# A nanobody against a TipAS antibiotic-recognition domain

The surface this nanobody covers is mostly helical, with adjoining loops, and mixes aromatic and aliphatic side chains with charged ones. It belongs to a TipAS antibiotic-recognition domain-containing protein from Planctomycetia.

Target: MNDAEIIPRSYQKWRECITVRCGFPLTRSFVTARLEELRNPKHPKTSEFAQKYGSEYLQQVISWFEQAERSAS

Starting nanobody: QVQLQESGGGLVQAGGSLRLSCAASGRLDSDTWIGWFRQAPGKEREFVAAINSSGSETNYADSVKGRFTISRDNAKNTVYLQMNSLKPEDTAVYYCAAYSLNPGGLPSFYWGQGTQVTVSS

Structure prediction before any mutation:
Amino acid sequence: MNDAEIIPRSYQKWRECITVRCGFPLTRSFVTARLEELRNPKHPKTSEFAQKYGSEYLQQVISWFEQAERSAS
Amino acid sequence: QVQLQESGGGLVQAGGSLRLSCAASGRLDSDTWIGWFRQAPGKEREFVAAINSSGSETNYADSVKGRFTISRDNAKNTVYLQMNSLKPEDTAVYYCAAYSLNPGGLPSFYWGQGTQVTVSS
């Protein structure tokens, strides 16, 4: 088993990773649910993510989800 | 800790069909999707199709929609890819993967060993 994790550094790469590489559509309901979770620092998954990637990257990802939310129909 | 075993690859003429199987063992969380990816020589590995744990949702790459169907048999913990109307450009090593997105949208994959599909003209 290899580590195929890629850390995107731009909105375009992040969005492509989810939608094209992994085949997950960024629907409004998906984005809204993820933002609610990511904005809660007491949520175990949010704290684990911040611990692994850092709080600066967590804020970056939140902003990318917010950008996706503005683009969703 | 998941193990994936692909089978069903082979040589087939254009227009033909194949069914790939991916038997999963070990623990899979309810958030984990099983999918098929393919890699032709000199190209990047690309998404083909995926199905969620319950089988209620499926996703397909545009290049295979209408020709390929993904399904699962939860009693056997096995995912199938039915490939119809095969074309030479479908020639690739097909990998089964178990994967999920973490909260930030980053993927984590467990890959199978791959099975060769060759479509002759």

All structures and binding effects here are computed, not measured. Numbering is sequential along each chain rather than by an antibody scheme.

The binder's CDR3 loop meets helical target residues including W14, I18, C22, R34 and F49, while CDR1, CDR2 and the framework reach the target's G23–F24 loop. Each round mutates the baseline, the best design so far.

## The CDR3 turn

Round 1 makes G105D at a binder glycine that grazes target W14, I18 and R34. What does this do to affinity?

Result: It lowers predicted affinity, and no reliable pose emerges. The turn may have little room for a side chain.

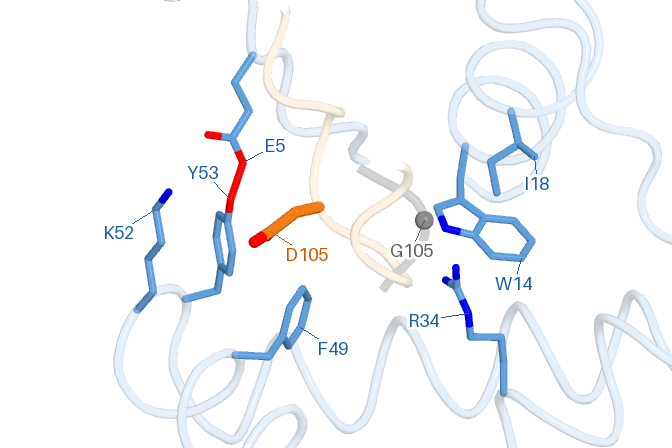
G105D laid onto the baseline pose, with the old residue gray, the new one orange, and target residues including W14, I18 and R34 blue. Dashes in these pictures mark polar contacts in a single prediction; a bond that most other predictions lack is treated as absent in the text.

Round 2 makes N102Y. The binder's asparagine rests against target F49, and its backbone hydrogen-bonds to R34. How does the variant fare against the baseline?

Result: Probably worse, by prediction. Its placement is uncertain, but a bulky ring may suit this turn less than a small polar amide.

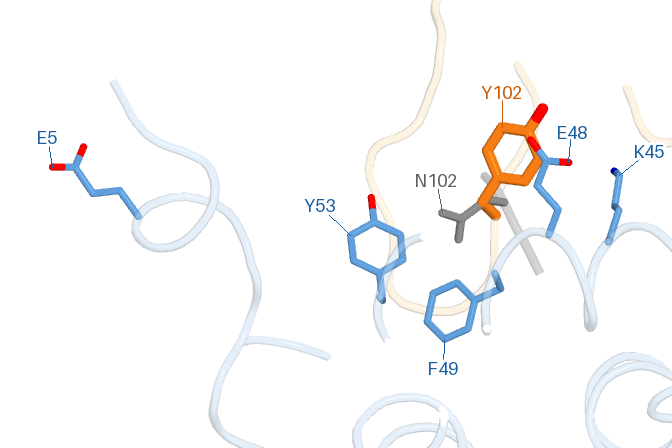
N102Y near target K45, F49 and Y53.

## The target's loop and the flanks of CDR3

Round 3 makes N59Q/F109L. Binder N59 lies against target G23 and hydrogen-bonds to its backbone, while F109 brushes target N2, R21 and C22. Is binding strengthened, weakened or preserved?

Result: Greatly weakened, by this estimate. The model finds no convincing pose, and this round cannot separate the two mutations.

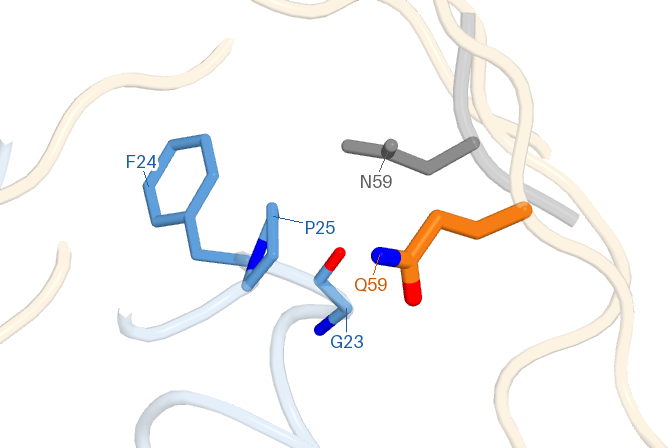
N59Q beside target G23, F24 and P25.

Round 4 makes L106I, where the binder's leucine contacts target P8 and Y53. Does stronger binding follow?

Result: No, predicted binding about matches the baseline, which keeps its leucine. Isoleucine meets target E5, F49, Y53 and Y57. Binder N102 and W111 gain hydrogen bonds to target Y53 and D3 respectively, and binder Y110 reaches target N2. New contacts need not mean a better design.

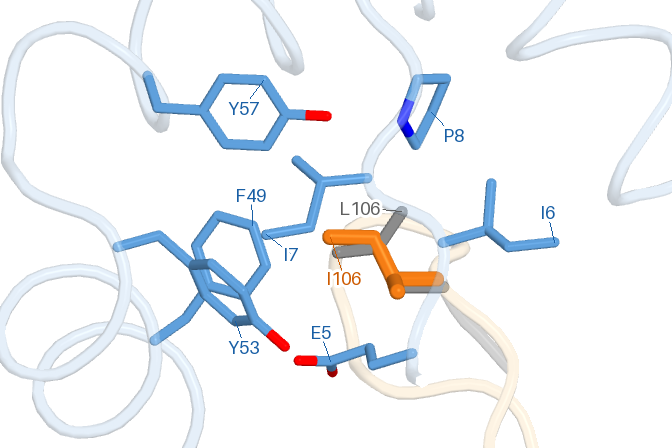
L106I among target P8, F49, Y53 and Y57.

Round 5 makes Y99R. The binder's tyrosine covers target C22 and F24 and hydrogen-bonds to the C22 backbone. Is the binder likely to become stickier?

Result: No, it is predicted to be far less sticky, and it cannot be placed reliably. Arginine can donate hydrogen bonds, but probably cannot replace a ring against this nonpolar patch.

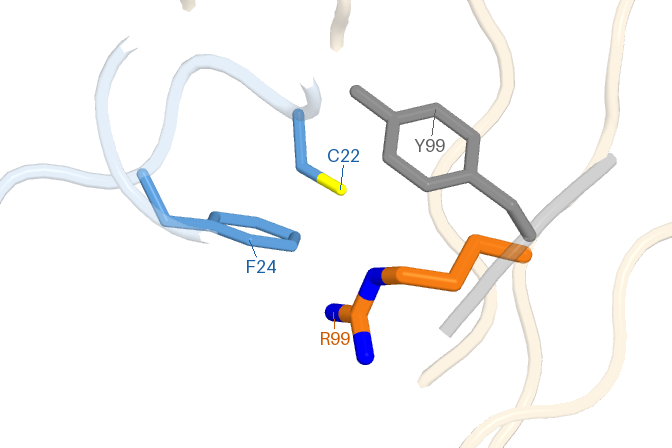
Y99R laid onto the baseline pose beside target C22 and F24.

Round 6 makes S100A at a CDR3 serine with no lasting target contact. What happens to affinity?

Result: Predicted affinity rises, and S100A enters the baseline. Alanine has no steady contact either, so contacts do not explain the gain. It may favor the loop's bound shape.

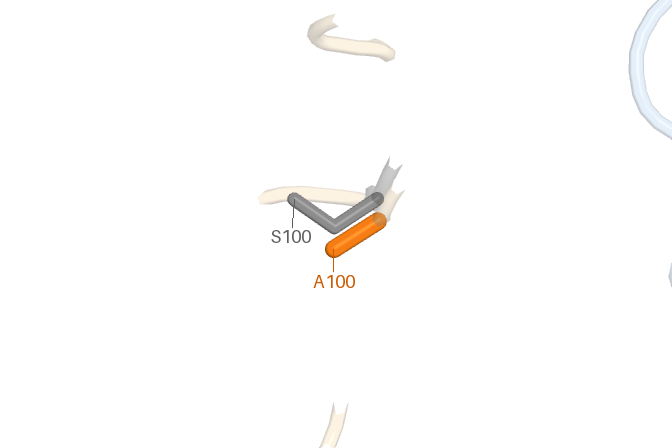
S100A, with no target residue close enough to draw.

## CDR3 along the target's helices

Round 7 makes N102D/G105L. Binder N102 contacts target R34 and F49, while G105 skims target W14, C17, I18 and R34. How does the pair compare with the baseline?

Result: It fares far worse in prediction, with no dependable pose. Added charge, crowding or both could be responsible.

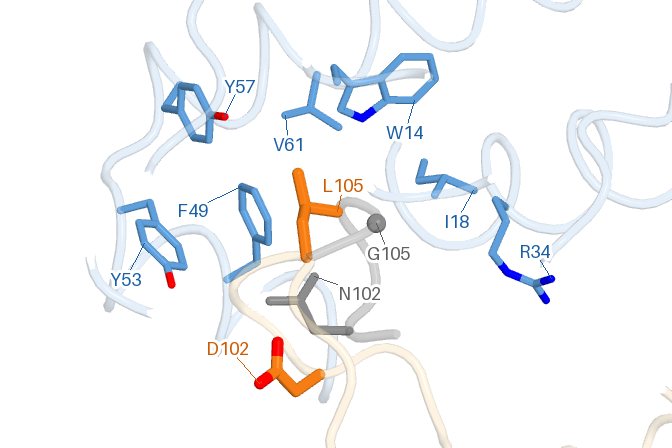
N102D/G105L among target W14, I18, R34 and F49.

Round 8 makes F109H. In this baseline, the binder's phenylalanine rests on target C22. What is your estimate of the effect on binding?

Result: Computed binding weakens sharply, and the pose is unresolved. A smaller, more polar ring may lose nonpolar packing against the cysteine or within the binder.

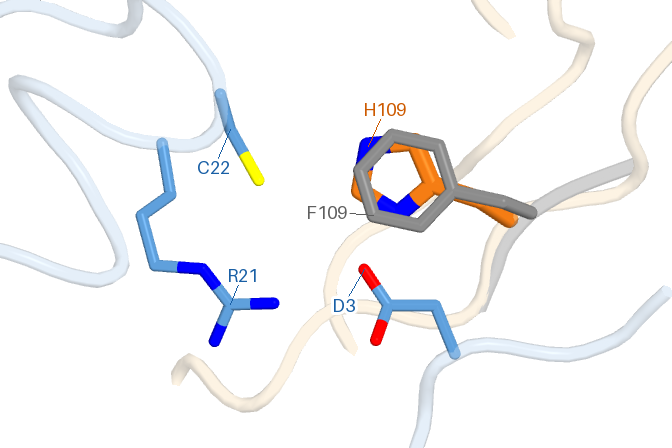
F109H near target D3, R21 and C22.

Round 9 makes S108N at a binder serine without a steady target partner. Does it bring tighter binding?

Result: No, predicted binding weakens. Asparagine only grazes target D3. Binder P103 gains contact with target L38, while binder Y110 loses target M1. These small changes offer no clear explanation.

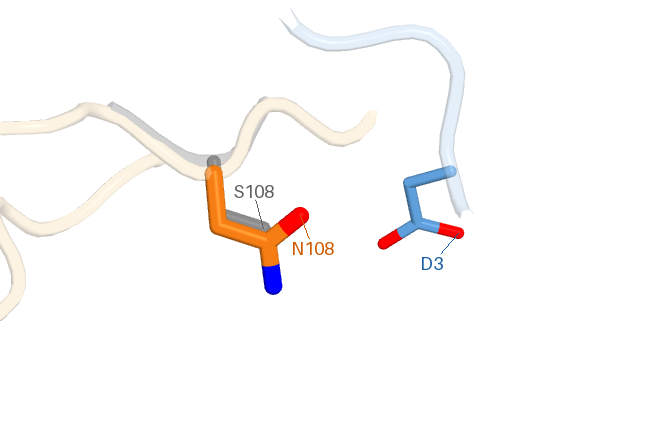
S108N beside target D3.

Round 10 makes N102L, replacing the binder asparagine that touches target F49 and bonds through its backbone to R34. Would leucine make the binder stickier?

Result: No, it is expected to be much less sticky, and no trustworthy pose is found. Leucine might seem a natural partner for phenylalanine, but together with N102Y this suggests that asparagine helps shape the turn.

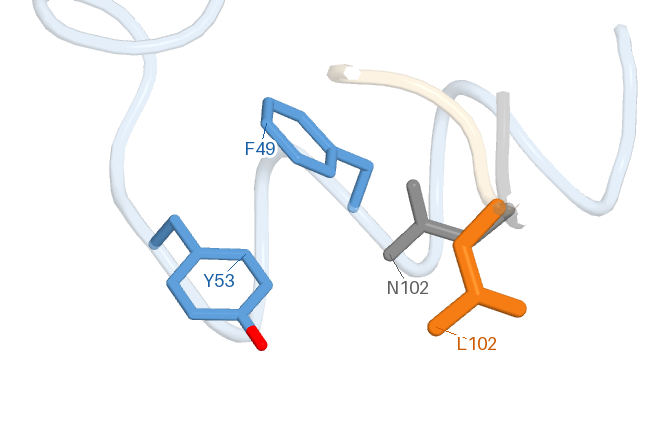
N102L near target F49 and Y53.

Round 11 makes G104K/G105Y. The backbone of binder G104 hydrogen-bonds to target W14, and G105 lightly touches target W14, C17, I18 and R34. What does the pair do to affinity?

Result: Predicted affinity falls steeply, leaving the placement uncertain. Glycine permits close approach and unusual backbone angles, which large residues may prevent, though neither mutation is isolated here.

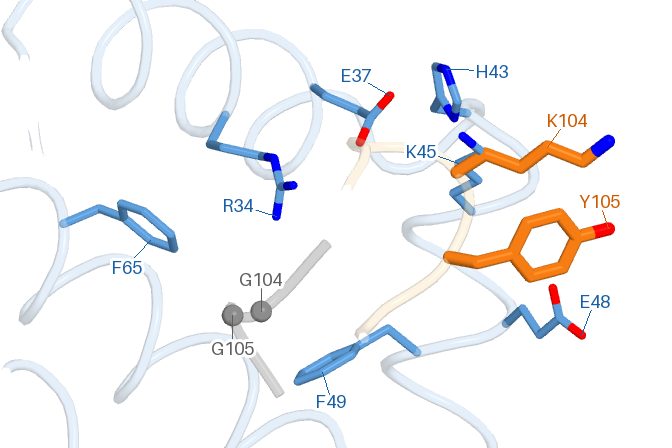
G104K/G105Y laid onto the baseline pose near target R34, E37, K45 and F49.

## CDR2 and the patch around target C22

Round 12 makes S53R/T58K in CDR2, where neither original residue touches the target consistently. How does this variant fare?

Result: Better, by prediction, so both mutations join S100A in the baseline. Neither new side chain makes a steady target contact, leaving the gain unexplained. Added positive charge might act at a distance, but neither mutation can be credited alone.

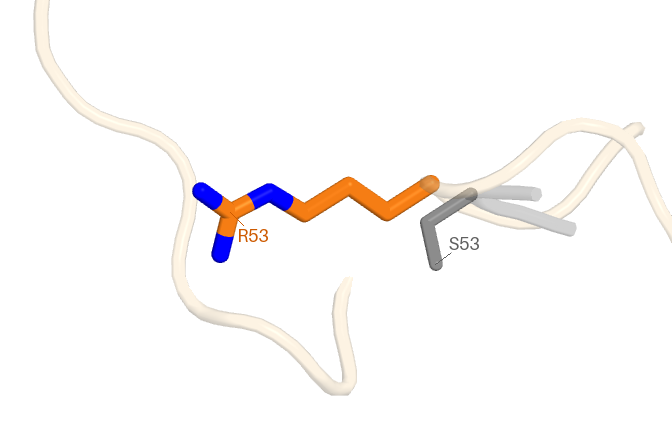
S53R, with no target residue near enough to show.

Round 13 makes L101P. The binder's leucine nestles against target I18, C22 and F24. Does proline strengthen, weaken or preserve binding?

Result: It greatly weakens modelled binding. The pose shifts, with proline meeting target F24 and F30. Binder N59 and P103 gain contact with target P25 and L38 respectively, but N102 leaves target F49, and both N102 and P103 lose their backbone hydrogen bonds to target R34. Proline's constrained backbone probably distorts the loop.

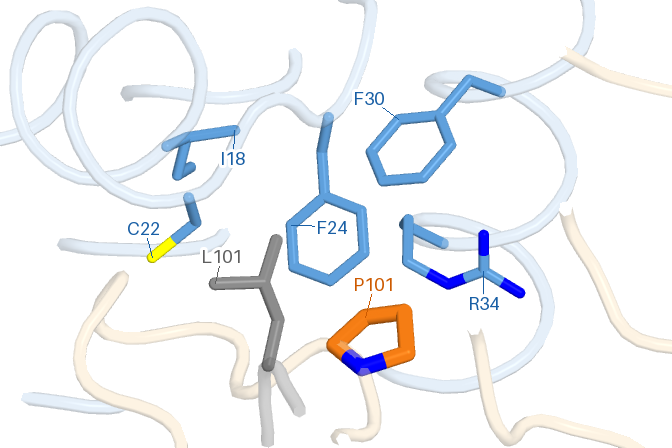
L101P among target I18, C22, F24, F30 and R34.

Round 14 makes F109D, where the binder's ring now just brushes target M1, R21 and C22. Is binding stronger than the baseline's?

Result: No, it is predicted to be far weaker, without a credible pose. As with histidine, losing a large nonpolar side chain seems costly even where target contact is light.

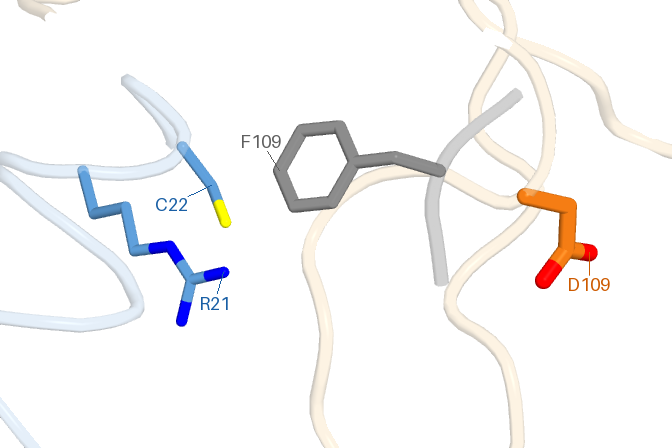
F109D laid onto the baseline pose beside target R21 and C22.

Round 15 makes N59Q alone, lengthening the binder side chain that sits against target G23 and bonds to its backbone. Is a stickier binder likely?

Result: No, the prediction is a far less sticky one. Glutamine touches target P25 instead and loses the hydrogen bond, although binder P103 gains target L38. The extra methylene probably carries the amide past its partner. This could account for round 3, leaving the effect of F109L unknown.

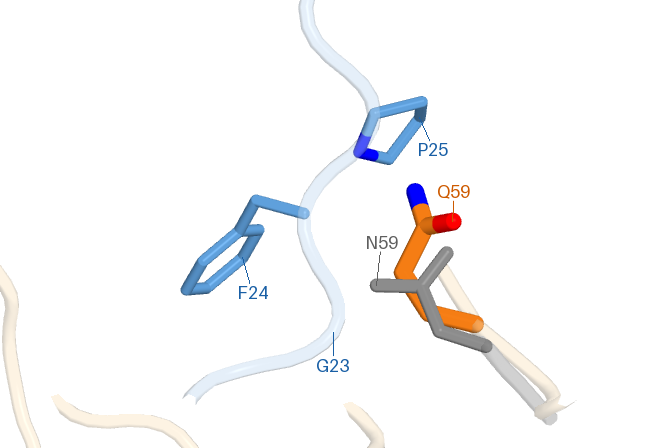
N59Q alone beside target G23, F24 and P25.

## CDR3 beside target R34 and K45

Round 16 makes P103V. The binder's proline leans on target K45, and its backbone hydrogen-bonds to R34. What does valine do to affinity?

Result: It raises predicted affinity greatly and joins the baseline. Valine keeps both interactions and adds packing against target E37, L38 and F49, while binder L106 also gains F49. The branched nonpolar side chain probably fills this space better, perhaps helped by a freer backbone.

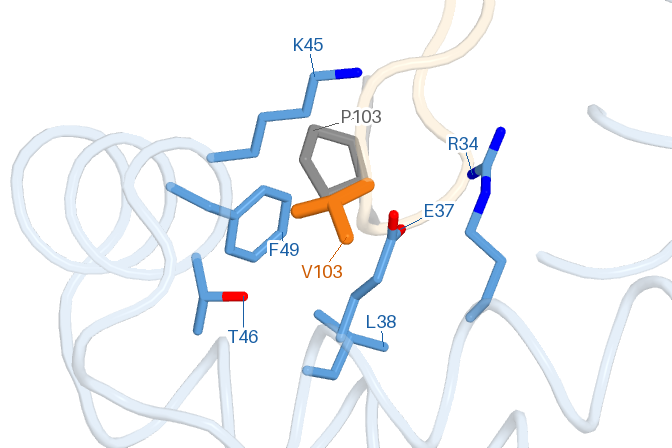
P103V among target R34, E37, L38, K45 and F49.

## The whole interface

The best design carries S53R/T58K/S100A/P103V. It has a confidently modelled interface and is predicted to bind far better than the starting nanobody.

Final nanobody: QVQLQESGGGLVQAGGSLRLSCAASGRLDSDTWIGWFRQAPGKEREFVAAINRSGSEKNYADSVKGRFTISRDNAKNTVYLQMNSLKPEDTAVYYCAAYALNVGGLPSFYWGQGTQVTVSS

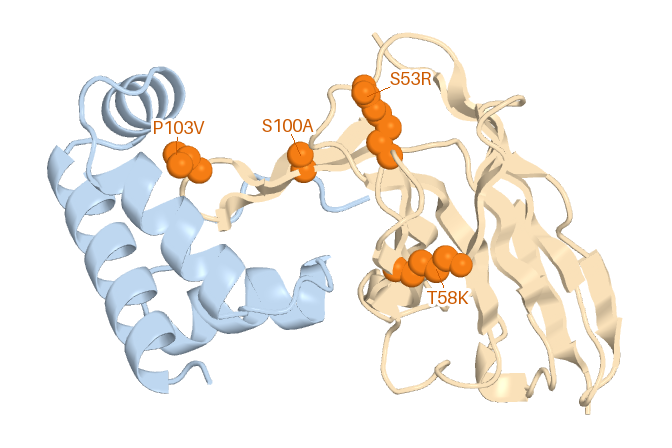
The final complex, with the target pale blue, the binder pale orange and the S53R/T58K/S100A/P103V side chains as orange spheres.

What does this target want? Around its C22–F24 stretch, the predictions favor aromatic and nonpolar cover from binder W33, F47, Y99, L101, P107 and F109. They also favor side chains that meet the target's backbone precisely, tyrosine at 99 and asparagine at 59.

Along the helices, they favor a binder turn whose backbone bonds to target R34 and W14, with asparagine at 102, valine at 103 and the glycines at 104 and 105 retained. Leucine or isoleucine serves at 106. Away from direct contact, they favor alanine at 100, serine over asparagine at 108, and R53 with K58 as a pair.

The predictions argue against lengthening binder residue 59, arginine at 99, proline at 101, hydrophobic replacements at 102, side chains on the glycine pair, and polar or charged residues at 109.